Designing a minibinder against a CarD-like domain

The binder covers a patch of β-strands and an adjoining loop, where aromatic and aliphatic side chains lie among charged ones. This surface belongs to a CarD-like/TRCF RNAP-interacting domain-containing protein from Bacillaceae.

Target sequence: MLKGGDSVFYPFHGTGTIESTEFIREREYFKIFFPYRKLHVFVPSQSENQNGLRPIISLEQLEQVKLDFYDNGVPLPSSVSERSKVLDVKMKSGTTIEISQIIRDLMHFHTTDGRLSQSDKKIYKNAEEFLIGEIQEIKNISYDQASSDVKALVEERFKIDAPTFR

Starting binder, 87 residues: PLSLYERVAEQGSVVLDFDLDHNGKRYRVRMEFVPSEDATEDEPLMDATIRAAEIDEDGNPLGEENVIVLIVRSAEEALDALKVVLS

In silico complex, binder last:
Amino acid sequence: MLKGGDSVFYPFHGTGTIESTEFIREREYFKIFFPYRKLHVFVPSQSENQNGLRPIISLEQLEQVKLDFYDNGVPLPSSVSERSKVLDVKMKSGTTIEISQIIRDLMHFHTTDGRLSQSDKKIYKNAEEFLIGEIQEIKNISYDQASSDVKALVEERFKIDAPTFR
Amino acid sequence: PLSLYERVAEQGSVVLDFDLDHNGKRYRVRMEFVPSEDATEDEPLMDATIRAAEIDEDGNPLGEENVIVLIVRSAEEALDALKVVLS
Repeated sequence: MLKGGDSVFYPFHGTGTIESTEFIREREYFKIFFPYRKLHVFVPSQSENQNGLRPIISLEQLEQVKLDFYDNGVPLPSSVSERSKVLDVKMKSGTTIEISQIIRDLMHFHTTDGRLSQSDKKIYKNAEEFLIGEIQEIKNISYDQASSDVKALVEERFKIDAPTFR
Repeated sequence: PLSLYERVAEQGSVVLDFDLDHNGKRYRVRMEFVPSEDATEDEPLMDATIRAAEIDEDGNPLGEENVIVLIVRSAEEALDALKVVLS
């Protein structure tokens, strides 16, 4: 059961902290703060599994995500629009493993099949930031340390310098 | 006249800009409403993004913006959530 003080992940927003439970017009919400954007999100507390709000994963679960990073997966489509659809499904799920698969699958595409489109680079950047933010909370480490961990994972898996997209 | 929800459904988005006096401070507020994926015929939901910054008498911002995101049925719900944050 989620409560005040819990670290959570919310799809498309990343990792935040539940500050309180609020009643607004007789509906109960979690008030969640995302410090880097100075963003508050109110998520209905009683919505069954439809908002994607979840606790951050455990360190043991993160190790399983890292093992999955070495799986070859299924090659991404060569069409930019079809590739974006596949990746958007993963982004919408909000699970750590599927977010890491976005990074994995785009890097595989980059190294084998073609250059990343502008859409691909934006998706990669967003997935990378979400993974960095969650690892930061899982390990209680700085952003710079978590960013280095993610880039090292990519560099070790693919034997190239991890890209930085703006 | 069309409701906010009907305007959002027809136009894809609606933006409201206004100033708010709350607890002795003045804020410049922008609310953007778009269709919610969770909306049904029986529950007309919108995704709201609210940006609010305290302003001085000349309209100059006094600090950083507060940003709030939520799913709402009305602008009144969005305003109530803003007031919780500004408290």

All structures and binding effects here are computed, so however plausible, they remain unmeasured predictions. Each round makes replacements in the baseline, the best binder so far.

1. L70, on the binder's strand 4, rests against target F42. What does L70Q do?

Result: It is predicted to impair binding severely, and no reliable bound arrangement emerges. A polar amide is probably a poor substitute for leucine beside an aromatic ring.

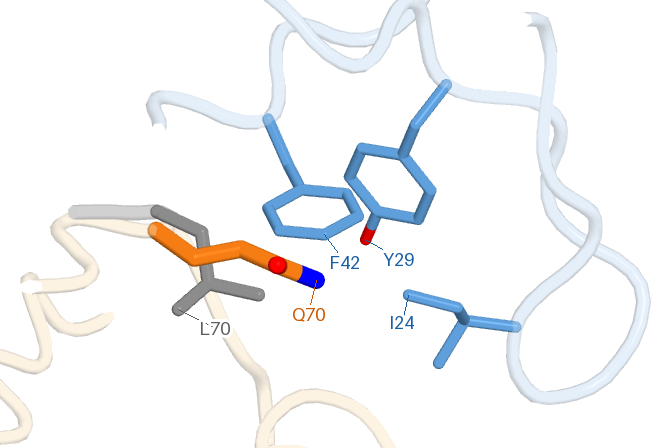
L70Q overlaid on the earlier pose near target I24, Y29 and F42, with the old side chain gray, the new one orange and target residues blue. Only one of the repeated predictions is pictured each time, with dashes for its possible hydrogen bonds; the text counts only contacts that most of the models share.

2. Binder loop residue R73 lies near the like-charged target R27, and A81 on helix 2 touches target F42. How do R73Q and A81N fare together?

Result: The predicted effect is strongly negative, leaving the binder's placement uncertain. A larger, polar residue beside F42 may outweigh any relief of repulsion, but the replacements cannot be judged separately.

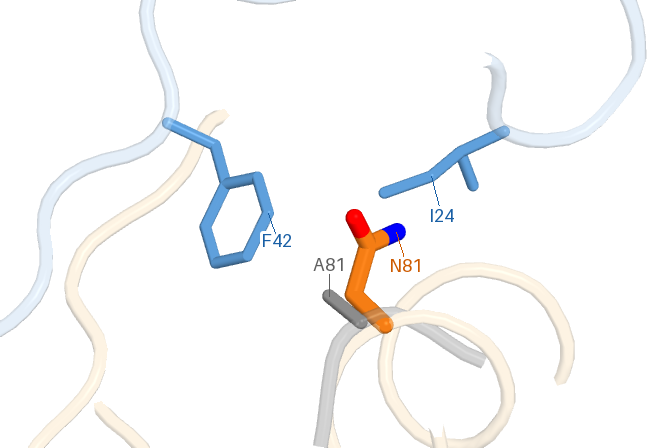
A81N overlaid on the earlier pose, with target I24 and F42.

3. V85, on binder helix 2, contacts target H40 and F42. What follows from V85I?

Result: This is predicted to impair binding greatly, with no dependable complex. Isoleucine is also hydrophobic, so its extra methyl group may simply lack room.

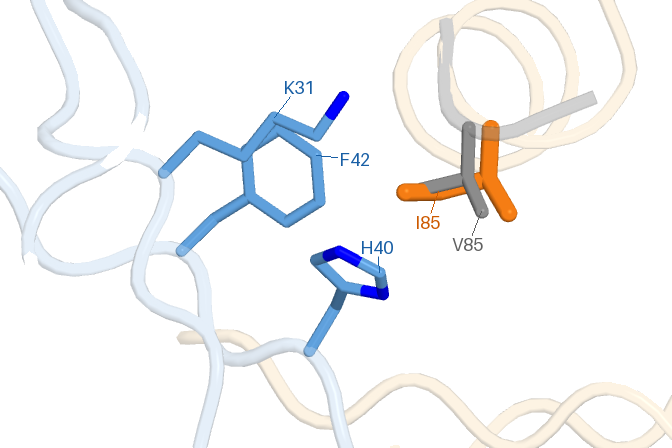
V85I with target K31, H40 and F42.

4. I68, on binder strand 4, leans against target F42. What is the effect of I68L?

Result: The predicted effect is large and negative, and the binder finds no convincing position. Since the residues are isomers, shape may matter: isoleucine branches at the β-carbon, which suits strands.

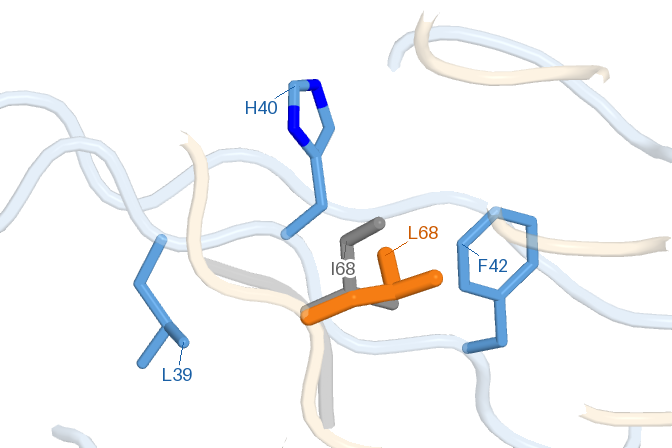
I68L overlaid on the earlier pose, with target L39, H40 and F42.

5. What if I68H puts a ring at that same contact with target F42?

Result: It too is predicted to impair binding sharply, without a trustworthy pose. Histidine can stack with aromatics, but it is flatter and more polar than isoleucine, again suggesting a need for a particular hydrophobic shape.

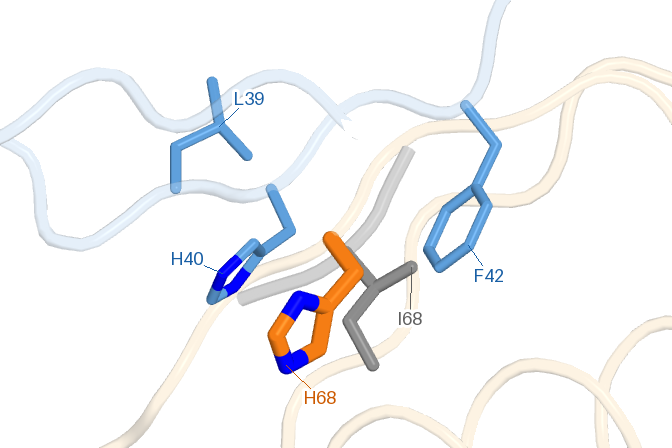
I68H overlaid on the earlier pose, with target L39, H40 and F42.

6. D80, on binder helix 2, forms a salt bridge with target R25. How does D80Y perform?

Result: A strongly negative effect is predicted, and the docking becomes uncertain. Tyrosine removes the charge pairing and adds bulk, either of which could be responsible.

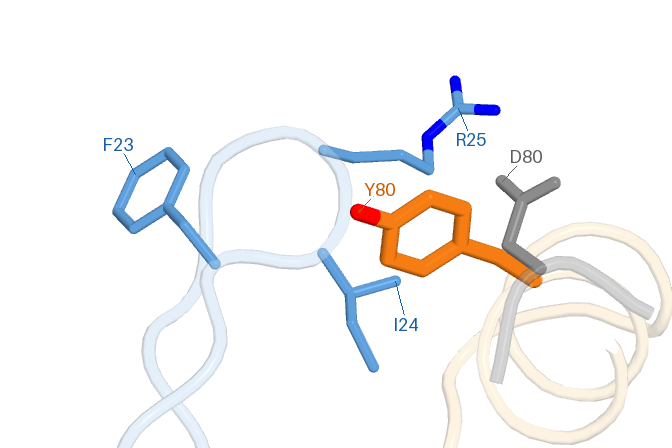
D80Y with target F23, I24 and R25.

7. V69, on binder strand 4, makes backbone hydrogen bonds with target H40 and F42. What happens with V69E?

Result: The replacement is predicted to improve binding greatly and enters the baseline. E69 keeps the backbone bonds, hydrogen-bonds to target H13 and lies along L39 and V41. Glutamate probably succeeds by reaching a polar partner while its methylene groups cover hydrophobic neighbors. Elsewhere, target R27 trades its salt bridge with binder E43 for one with E77 and gains contact with binder R73, while binder E64 stops nestling against target K38.

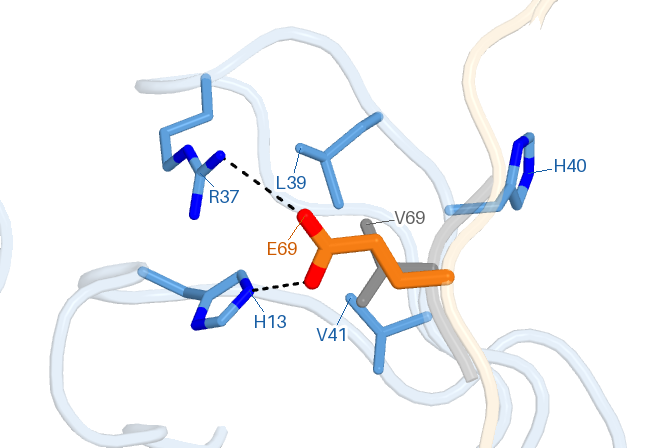
V69E with target H13, L39, H40 and V41.

8. Binder I68 touches target F42, while E69 bonds to target H13 and contacts L39 and V41. What do I68L and E69Y do together?

Result: They are predicted to impair binding heavily. The binder adopts a different pose, in which L68 has no persistent partner and Y69 meets target I24, Y29 and F42, keeping a backbone bond to F42. Losing the H13 bond may contribute, but I68L was already unfavorable alone in round 4.

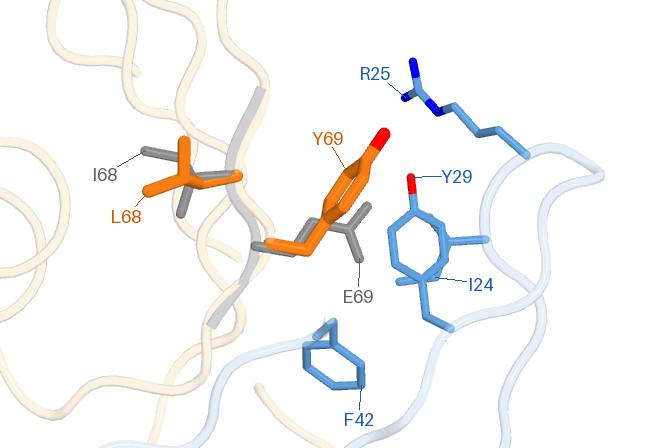
E69Y and I68L, with the old binder overlaid on the new pose near target I24, Y29 and F42.

9. Binder I71, on strand 4, makes a backbone hydrogen bond to target Y29. E77, on helix 2, touches target I24 and R25 and pairs with R27. How do I71M and E77D fare?

Result: The predicted effect is strongly negative, with no reliable placement. Aspartate may be too short for glutamate's contacts, or methionine may support the strand less well.

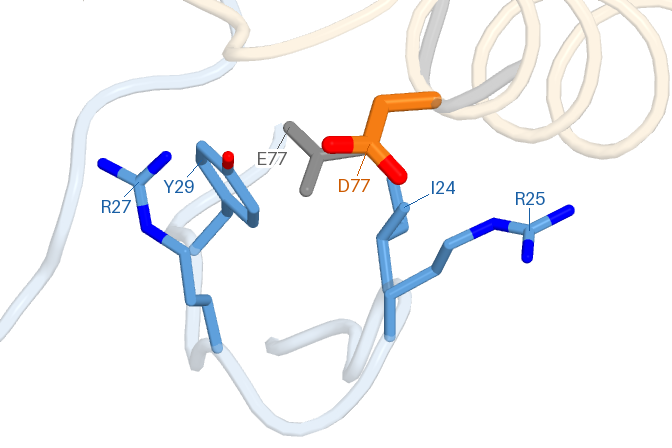
E77D overlaid on the earlier pose, with target I24, R25 and R27.

10. Binder E69 bonds to target H13, and E77 to target R27. What comes of reversing both charges with E69K and E77R?

Result: Together they are predicted to impair binding severely, and no clear pose is found. R77 would face target arginines, and lysine cannot accept a hydrogen bond as glutamate does, though neither replacement is tested alone.

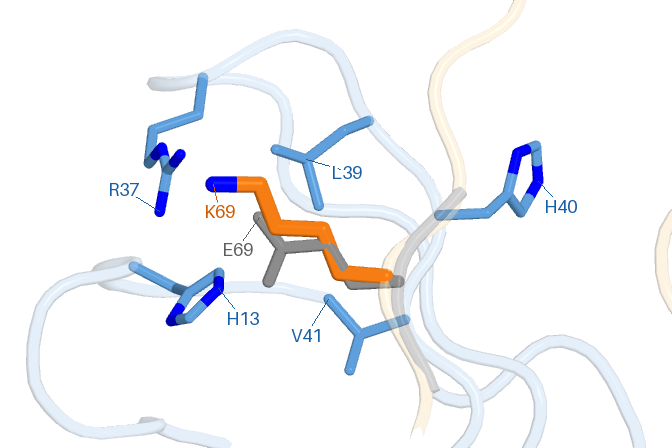
E69K overlaid on the earlier pose, with target H13, L39 and V41.

11. With binder I68 against target F42 and E77 paired with target R27, what do I68L and E77H produce?

Result: The predicted effect is again large and negative, leaving the complex ill-defined. Histidine gives up the acidic charge, but I68L could account for the outcome by itself.

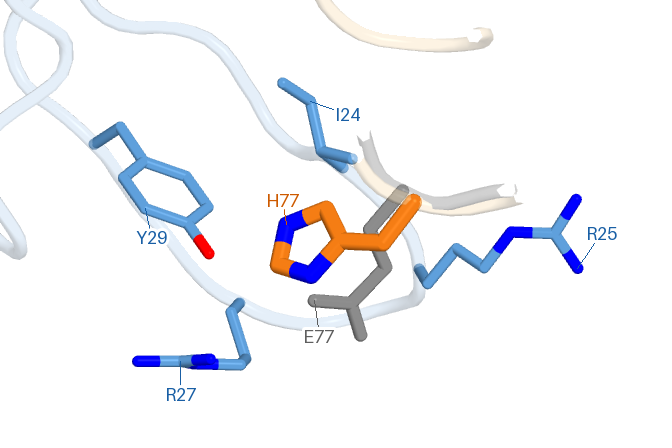
E77H overlaid on the earlier pose, with target I24, R25 and R27.

12. Binder E69 reaches target H13, L39 and V41 besides pairing through its backbone. What does E69I do alone?

Result: It is predicted to impair binding greatly. I69 retains the backbone bonds and touches target L39, but loses H13 and V41, and the bridge from binder E77 to target R27 disappears. As with the original valine, a branched hydrophobe seems unable to supply glutamate's reach and polar tip.

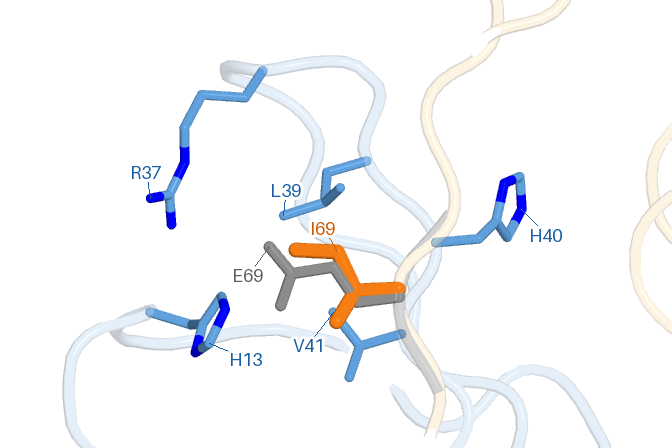
E69I with target H13, L39 and V41.

13. On binder strand 4, I68 contacts target F42 and V72 only grazes target R27. What follows from I68T and V72L?

Result: A large negative effect is predicted, with no credible docking. Threonine keeps β-branching but offers less hydrophobic surface, which may matter at F42, though V72L could also contribute.

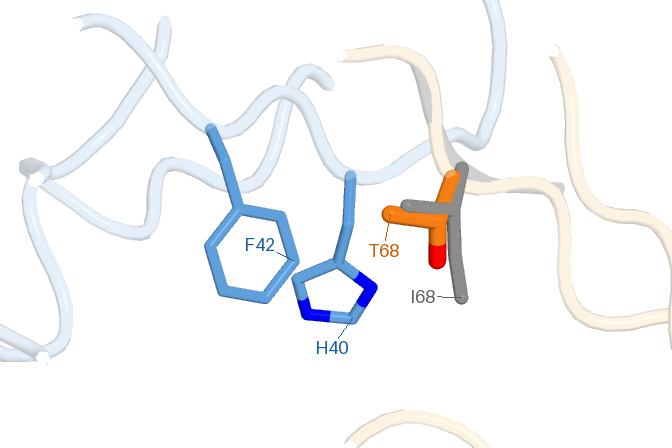
I68T overlaid on the earlier pose, with target H40 and F42.

14. Binder A52, on strand 3, has no lasting target contact. R73 hydrogen-bonds to the backbone of target R25 and lies against R27. How do A52F and R73E perform?

Result: The pair is predicted to impair binding sharply, and the pose is unresolved. Although an acid might suit the target's arginines, R73's hydrogen bond is probably lost, and phenylalanine may crowd the binder's own fold.

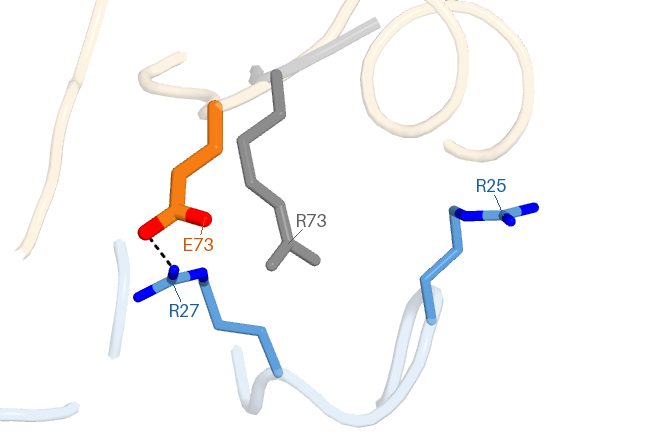
R73E with target R25 and R27.

15. Binder loop residue S74 has no regular target partner, and V84 on helix 2 touches target E22 and F42. What do S74D and V84I do?

Result: The predicted effect is positive, and both join the baseline. D74 forms a salt bridge with target R25, while I84 keeps valine's contacts and adds I24. Target R25 also gains binder E76 as a partner, loses D80 and lies near the like-charged R73, and binder E43 regains target R27. Charge pairing and fuller packing may both help, but their shares are unknown.

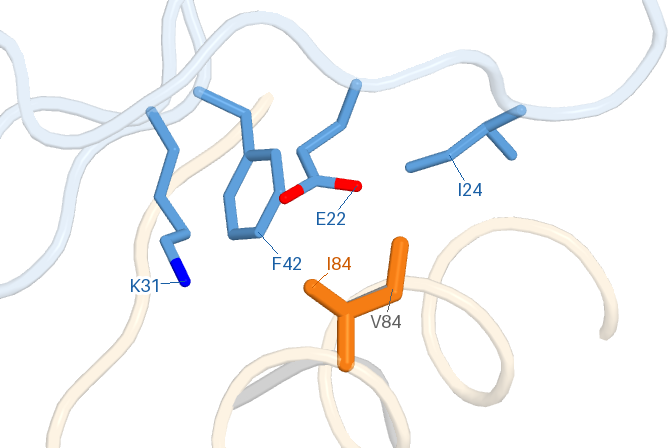
V84I with target E22, I24 and F42.

The best design carries V69E, S74D and V84I. It has a confidently modelled interface and is predicted to bind far better than the starting binder.

Final sequence: PLSLYERVAEQGSVVLDFDLDHNGKRYRVRMEFVPSEDATEDEPLMDATIRAAEIDEDGNPLGEENVIELIVRDAEEALDALKIVLS

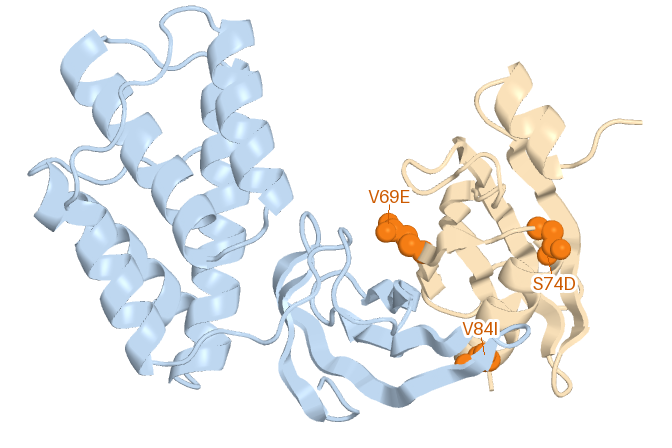
The final complex, with the target pale blue, the binder pale orange and the changed side chains as orange spheres.

The predictions favor a binder whose strand 4 pairs through its backbone with target H40 and F42, with glutamate at 69 reaching target H13. Around target F42 they favor closely fitted nonpolar side chains: binder I68, L70, A81, I84 and V85. Near target R25 and R27 they favor acids, as at binder 43, 74, 76 and 77, although the evidence at 74 and 77, like that for I84, comes from paired replacements.

The predictions argue against polar residues at binder 68 and 70, tyrosine at 80, and valine or isoleucine at 69. Even conservative changes around target F42 call for caution, since I68L and V85I are each predicted to impair binding greatly.